An antibody against this site on the cellobiose-specific PTS IIB component from Bacillota has to cover exposed methionine, tyrosine and proline side chains while accommodating the polar and charged groups among them. Burying the first kind usually pays, whereas taking water away from the second costs energy unless the binder supplies a partner.

Target sequence: MKKIVLICVAGMSTSLLVSHMRDAAKADNYECEINAYPIANAPNVIPEADIVLLGPQVKYMANKLKTEYPEKLIEAIDMRVYGMIDGKGALAQARRVMGE

Starting Fv: VH: QVQLVQSGAEVKKPGASVKVSCKASGYTFTDYNMHWVRQAPGQGLEWIGEFLPLFRETNYNEKFKSKATMTVDTSTNTAYMELSSLRSEDTAVYYCASSDDWDLPGLMEYWGQGTLVTVSS VL: DIQMTQSPSSLSASVGDRVTITCSASSSLILLYWYQQKPGKAPKLLIYDASNLASGVPSRFSGSGSGTDYTFTISSLQPEDIATYYCQQYYVAHTTFGQGTKVEIK

Computed backbone of the complex, before any changes:
């Protein structure tokens, strides 16, 4: 069971994106756990994640986070995927980066 | 070249509201954040908030979330900030500011000329 | 609340002096910018991402620092550098300006 962690600013777009990702996973019978957290939670949630997706307001931290967690898959969410609230696209991005 | 042109000075009585405009040109208005910043006479810069057209979201400084309302009109590339329930301490120059770089959030490379709002009885 | 502490609040120096202004942030995961503001004018970007000069900015201006502590330097103060200087931090959808440093020639 894969753990997909989003590090994003809390808000309607993040909540809808997570909900749409969960819907896409259910539609594909893909067993995963998808949750979003603020950056303050990063030390507690990144170690347990199979992949970390960064929201646009957190994207600027990507290189620093990759340095702090060199064994983790950490990627910025495609800007248009986030803006369009494309849960299917975001899930597909996560699975592609994980090699699935 | 990027330009931000703001509406003219306003004089208001306490309790009124005011709507400041900021017309943008020279970049893709709908792709980049617009910030609003105020400066009371003799004081420093205070960030009011930002409008994120791409995400249809607004981030307010908590101090101003009940005072300011930020909107945009994408058909005219114009940002607006409405201040409600004006008080004398709202007297300030109000700036709009933006950039055209997604990798440097918060950057304010382009500034409007400022709009003086004076609140006096 | 995100805090940004800038010091000093004002300084007076002679032409040719090295001037140093500091900013301390409440978090180490920030972007930091420096602005110059002359009376009656909008702020002007000088330095982005702590240490990069904006286009057209003289090389006597520089920035350094990482984590929570940042420094802005004018290597040789010129008369046209009389202004108020502000740092700005960006931290996850929030922006905070320092209180400003007024620079004067004595």
């Amino acid at each position: 069971m894969k753990k997909i962690v989003l590090i994003c600013v809390a808000g309607m777009s993040t909540s809808l994106l997570v909900s749409h990702m969960r819907d896409a996973a259910k539609a594909d019978n893909y067993e995963c756990e998808i949750n979003a957290y603020p950056i303050a939670n990063a030390p507690n949630v990144i170690p347990e994640a199979d992949i970390v997706l960064l929201g646009p307001q957190v994207k600027y931290m990507a290189n620093k986070l990759k340095t702090e967690y060199p064994e983790k898959l950490i990627e910025a969410i495609d800007m248009r995927v986030y803006g369009m609230i494309d849960g299917k696209g975001a899930l597909a991005q996560a699975r592609r980066v994980m090699g699935e | 070249q990027v330009q931000l042109v703001q509406s003219g000075a306003e004089v208001k009585k306490p309790g009124a509201s005011v709507k400041v405009s900021c017309k943008a040109s020279g970049y893709t208005f709908t792709d980049y954040n617009m910030h609003w910043v105020r400066q009371a006479p003799g004081q420093g810069l205070e960030w009011i908030g930002e409008f994120l057209p791409l995400f249809r979201e607004t981030n307010y400084n908590e101090k101003f979330k009940s005072k300011a309302t930020m909107t945009v009109d994408t058909s005219t590339n114009t940002a607006y900030m409405e201040l409600s329930s004006l008080r004398s301490e709202d007297t300030a120059v109000y700036y709009c500011a933006s950039s055209d770089d997604w990798d440097l959030p918060g950057l304010m490379e382009y500034w409007g000329q400022g709009t003086l709002v004076t609140v006096s009885s | 609340d995100i805090q940004m502490t800038q010091s000093p609040s004002s300084l007076s120096a002679s032409v040719g002096d090295r001037v140093t202004i500091t900013c301390s942030a409440s978090s180490s995961l920030i972007l930091l910018y420096w602005y110059q503001q002359k009376p009656g004018k909008a702020p002007k970007l000088l330095i982005y991402d702590a240490s990069n000069l904006a286009s057209g900015v003289p090389s006597r201006f520089s920035g350094s620092g990482s984590g929570t502590d940042y420094t802005f330097t004018i290597s040789s103060l010129q008369p046209e550098d009389i202004a108020t200087y502000y740092c700005q931090q960006y931290y996850v959808a929030h922006t905070t300006f320092g209180q400003g440093t007024k620079v004067e020639i004595k």

All structures and binding outcomes here were computed, not measured. H: and L: mark the binder's heavy and light chains, and residues without a prefix belong to the target. Numbering is sequential along each chain and follows no antibody scheme. Each trial was built on the best design so far, called the template.

Trial 1 combined H:N33S in CDR-H1 with H:L52W in CDR-H2. The asparagine had no stable target contact, and the leucine only grazed Q57. With these replacements, predicted affinity rose, and the pair entered the template. H:S33 still made no steady contact and H:W52 still only grazed Q57, but H:E57 gained hydrogen bonds to Q57 and Y82, and the H:F55 backbone gained one to S13. The benefit was probably indirect, through a better-seated CDR-H2, and could not be assigned to either replacement alone.

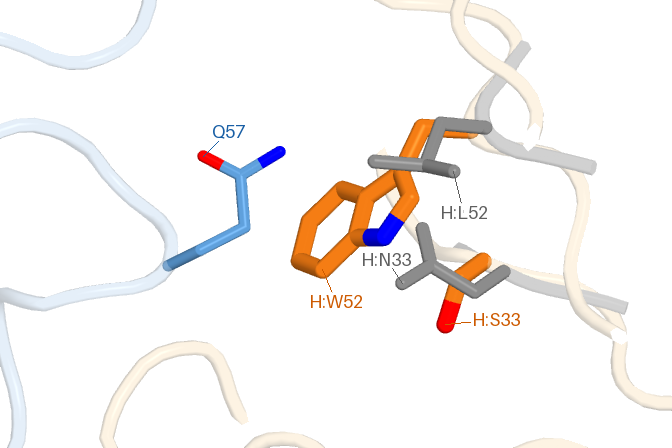
H:L52W and H:N33S near Q57, with old side chains in gray, new ones in orange and target residues in blue. Only one of the repeated predictions is pictured each time, with dashes for its possible hydrogen bonds; the discussion ignores those that don't recur across predictions.

Trial 2 made H:R56T and L:Y90W. The arginine had hydrogen-bonded to the G83 backbone, while the CDR-L3 tyrosine lay against Y60. Against the template, the pair likely lost on binding by a wide margin. The complex could not be modelled reliably, so no contacts were available to explain the loss.

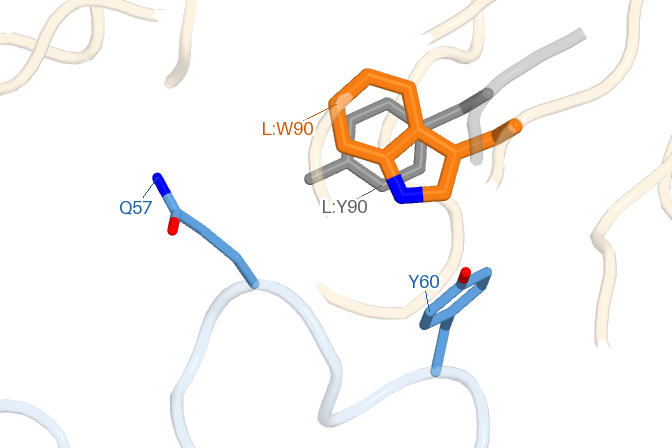
L:Y90W beside Q57 and Y60.

Trial 3 paired H:F55I with L:L29Y in CDR-L1. The phenylalanine had covered P56, M79, Y82 and G83 and bonded to S13 through its backbone. The leucine had rested on M61 and K64, with a backbone hydrogen bond to Y60. Carrying both, the binder was predicted to bind better, and it became the template. L:Y29 kept the leucine's contacts and reached E68, packing and hydrogen-bonding there. H:I55 retained P56 and Y82, H:W52 settled onto P56 and M79, and the L:S28 backbone bonded to K64, although H:E57 lost its bonds to Q57 and Y82. The tyrosine's reach, extra room for the tryptophan, or both may have helped.

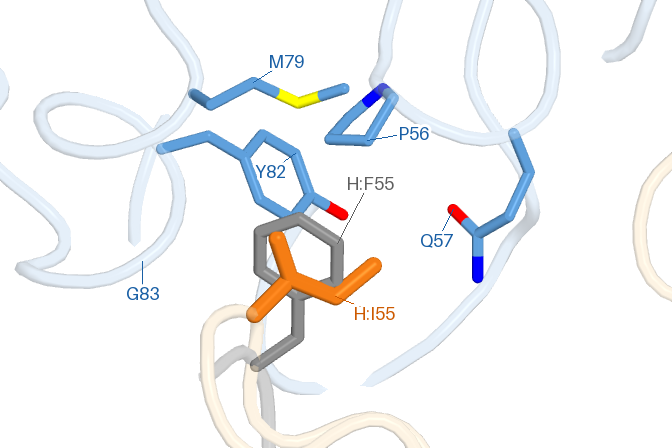
H:F55I among P56, Q57, M79, Y82 and G83.

Trial 4 introduced H:N59L, where the asparagine had brushed Q57, and H:D101I, at a CDR-H3 position with no lasting contact. Binding was expected to fall, so the template stayed. The leucine packed against Q57 and the isoleucine against M79, but the template's salt bridges from H:D31 to R80 and from H:D103 to K59 disappeared. The added nonpolar contact apparently did not repay what was given up.

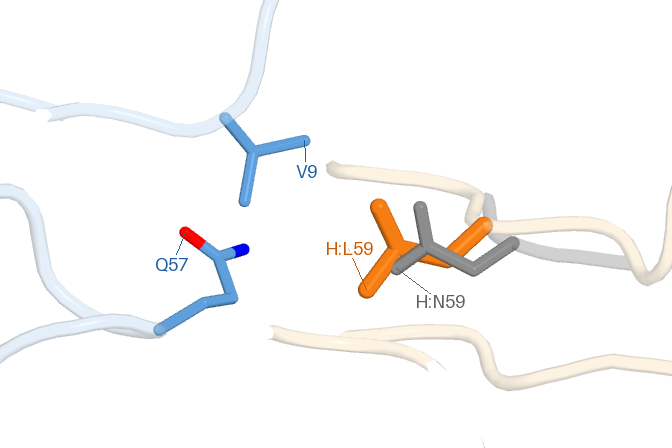
H:N59L near V9 and Q57.

Trial 5 took H:D101I again, now with L:V92A, whose valine had bonded to Y60 through its backbone. When these were introduced, predicted binding held about steady, and the template was unchanged. The alanine kept the backbone bond, which needs no particular side chain. H:I101 met M79, and H:I55 extended onto M79 and G83. Those gains seemed to balance the loss of the same salt bridges and of the bond from L:Y29 to E68.

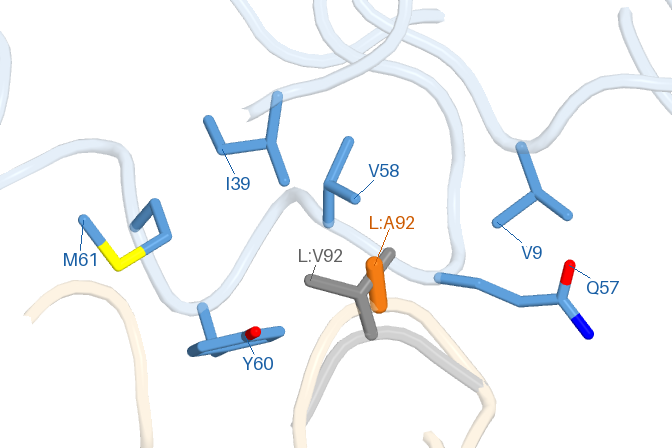
L:V92A with V9, I39, Q57, V58, Y60 and M61.

Trial 6 made H:L54H, H:W102Y and L:Y90S, replacing side chains that had leaned on R80, M79 and Y60, respectively. With this set, computed affinity fell sharply, and it was dropped. No dependable binding geometry emerged. Each replacement was smaller or more polar, so weakened packing was plausible, but their effects could not be separated.

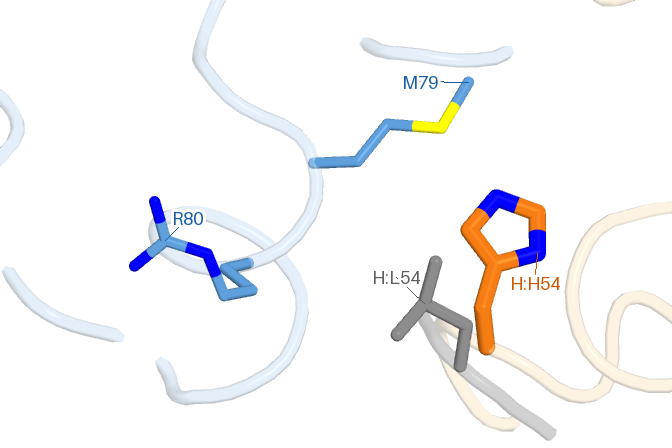
H:L54H beside M79 and R80.

Trial 7 combined L:Y29F, L:Y90L and L:A93K. L:Y29 had engaged Y60, M61, K64 and E68, L:Y90 had touched Y60, and L:A93 had sat against Q57. Against the template, the variant likely lost on binding. Lacking the hydroxyl, L:F29 let go of E68. L:L90 still reached Y60, while L:K93 left Q57 and only skimmed V9. The missing hydrogen bond, the lost ring or a lysine without a partner could each have contributed.

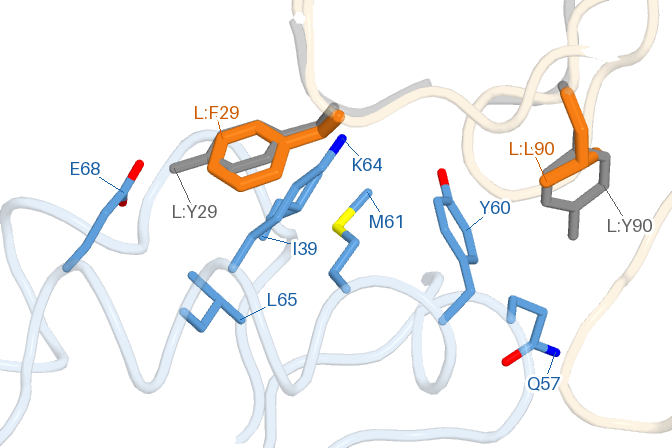
L:Y29F and L:Y90L with target residues including Y60, M61, K64 and E68.

Trial 8 tried H:L54W, where the leucine had touched R80, and L:V92F, at the backbone link to Y60. The model expected binding to fall, and neither was kept. Yet the tryptophan spread over M79, R80 and G83 and bonded to the M79 backbone, while the phenylalanine reached C8, V9, P38, I39 and V58. The H:D31 salt bridge was lost, but otherwise the contacts did not explain the decline.

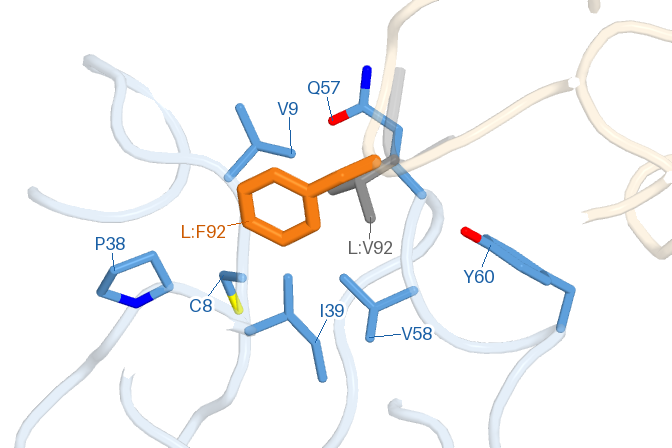
L:V92F among C8, V9, P38, I39, Q57, V58 and Y60.

Trial 9 made H:D31I, H:L54I and H:R56K. The aspartate had formed the salt bridge to R80, the leucine had packed on that same arginine, and H:R56 had lightly touched S13, G83 and M84. When these entered the binder, modelled binding declined. H:I31 found no steady partner, H:I54 shifted to M79, and H:K56 stayed marginal. L:Y29 also lost its bond to E68. Releasing R80 with little in return was a possible cause.

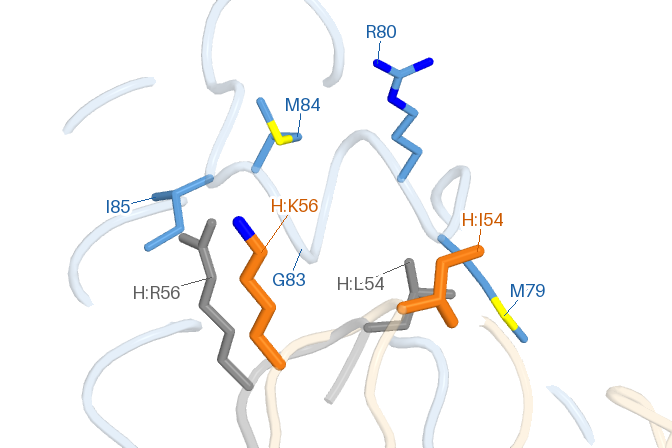
H:L54I and H:R56K near M79, R80, G83, M84 and I85.

Trial 10 paired H:D31Y with L:A93Q, altering the salt bridge to R80 and the small contact with Q57. With this pair, predicted affinity fell below the template's. The tyrosine hydrogen-bonded to R80, and the glutamine lay against V9 and Q57. A neutral hydrogen bond may have been a poor substitute for a charge pair, or the glutamine may have crowded CDR-L3.

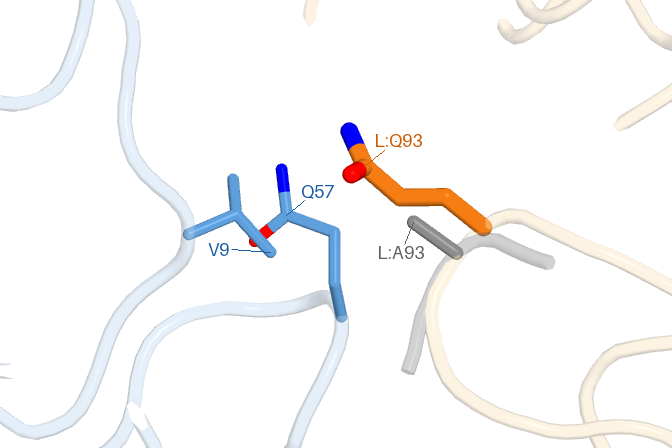
L:A93Q beside V9 and Q57.

Trial 11 combined H:N59T, H:D103L and L:Y90P. The old residues had, in turn, grazed Q57, formed a salt bridge with K59 and packed against Y60. Compared with the template, this set likely lost heavily on binding, and its placement on the target was uncertain. Proline removes the aromatic ring and constrains the backbone, and leucine cannot pair with a lysine's charge, so either could have hurt.

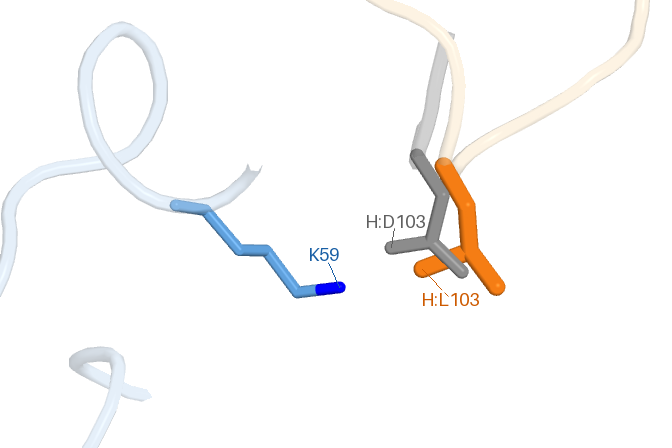
H:D103L near K59, with the variant laid onto the earlier design's pose.

Trial 12 made L:Y90N and L:Y91N. The first tyrosine had rested on Y60, and the second had made only glancing contact with I39, Y60 and M61. Carrying the asparagines, the binder was predicted to bind far worse than the template. There was no trustworthy complex to inspect, but small amides probably could not replace broad rings over this largely nonpolar patch.

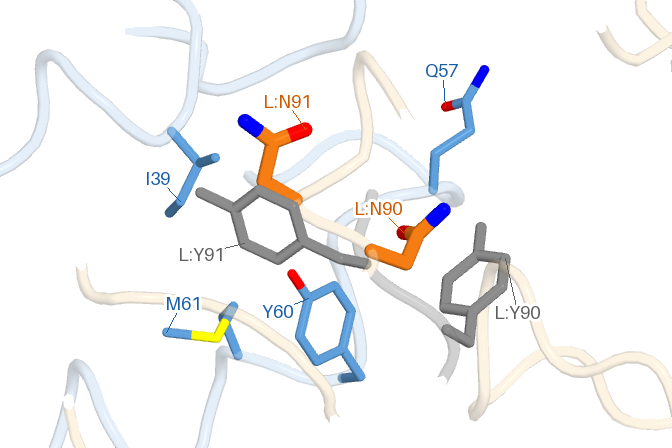
L:Y91N and L:Y90N with I39, Q57, Y60 and M61.

Trial 13 applied H:D101I, L:V92A and L:A93G to the template, still the design from trial 3. The aspartate had lacked a steady contact, the valine's backbone had bonded to Y60, and the alanine had touched Q57. Binding was expected to rise, and all three were carried forward. Contacts changed much as in trial 5, including the lost salt bridges, except that L:G93 barely reached V9 and Q57. Since trial 5 had tied and differed only at this position, the glycine accounted for the gain in this background. Removing the methyl group may have eased crowding or allowed a more favorable backbone turn.

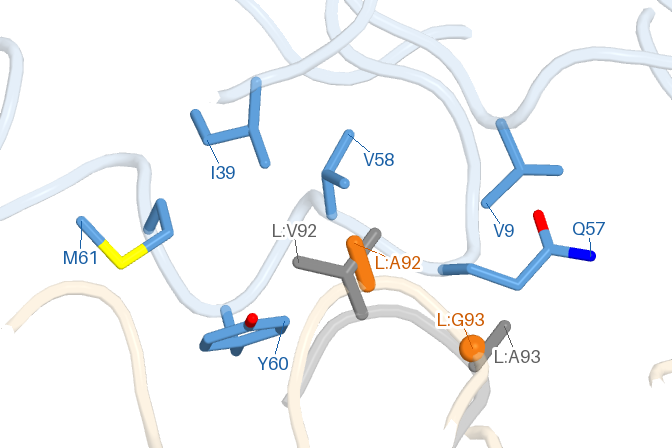
L:V92A and L:A93G with V9, I39, Q57, V58, Y60 and M61.

Trial 14 made H:W52F, H:I101W and L:Y91A. The tryptophan had by now spanned P56, Q57 and M79, the isoleucine had touched M79, and the tyrosine had packed against I39. With these replacements, computed affinity fell steeply, and none was kept. H:F52 held only Q57, H:W101 moved to P56, and L:A91 lost I39. H:I55 also slipped off M79 and G83, and H:E57 off Y82. Disrupted packing around M79 probably contributed, along with the uncovered I39.

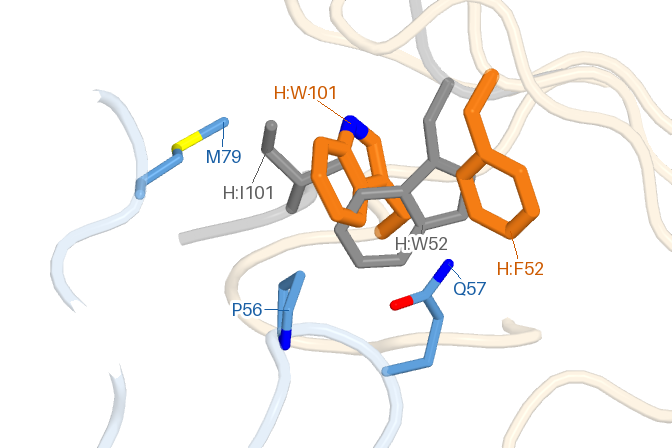
H:W52F and H:I101W around P56, Q57 and M79.

Trial 15 paired L:Y29L with L:G93S. The tyrosine had lain on I39 and M61 with its backbone bonded to Y60, and the glycine had scarcely touched V9 and Q57. Against the template, the pair likely lost a great deal of binding. The leucine kept those contacts and added K64, and the serine pressed against V9 and Q57, so missing contacts were not the explanation. A penalty for any side chain at L:93 would fit the alanine, lysine and glutamine results, although the leucine may have shared the blame.

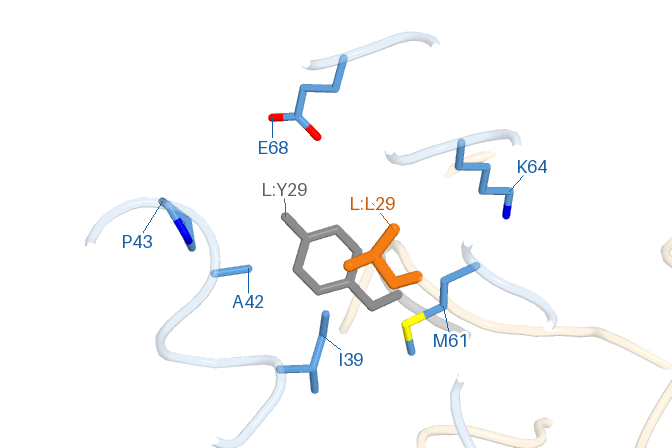
L:Y29L with I39, A42, P43, M61, K64 and E68.

The best design overall came from trial 13 and carried H:N33S, H:L52W, H:F55I, H:D101I, L:L29Y, L:V92A and L:A93G. It was predicted to bind far better than the start, with a confidently modelled interface.

Final Fv: VH: QVQLVQSGAEVKKPGASVKVSCKASGYTFTDYSMHWVRQAPGQGLEWIGEFWPLIRETNYNEKFKSKATMTVDTSTNTAYMELSSLRSEDTAVYYCASSDIWDLPGLMEYWGQGTLVTVSS VL: DIQMTQSPSSLSASVGDRVTITCSASSSYILLYWYQQKPGKAPKLLIYDASNLASGVPSRFSGSGSGTDYTFTISSLQPEDIATYYCQQYYAGHTTFGQGTKVEIK

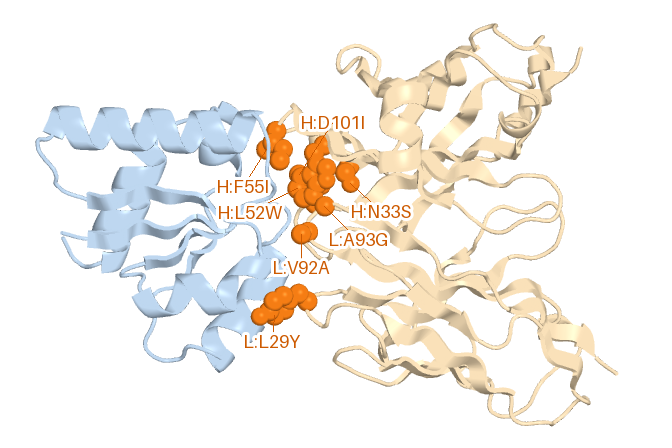
The final complex, with the target in pale blue, the binder in pale orange and side chains that differ from the start as orange spheres.

For this target, the predictions favored fitted nonpolar packing around M79 and Y60. On the heavy chain, that meant tryptophans at H:52 and H:102 and aliphatic side chains at H:54, H:55 and H:101 surrounding M79, with H:W52 and H:I55 also covering P56 and H:E57 hydrogen-bonding to S13. Y60 was held by L:Y90, L:L31 and H:P105, plus backbone bonds from L:Y29 and L:A92. Tyrosines at L:29 and L:91 covered I39, and glycine was preferred at L:93.

The predictions argued against replacing L:Y90 or adding bulk at L:92 and L:93, although those changes were always tested alongside others. The salt bridges to R80 and K59 could be given up in a suitable background, and extra contacts alone did not ensure better predicted binding.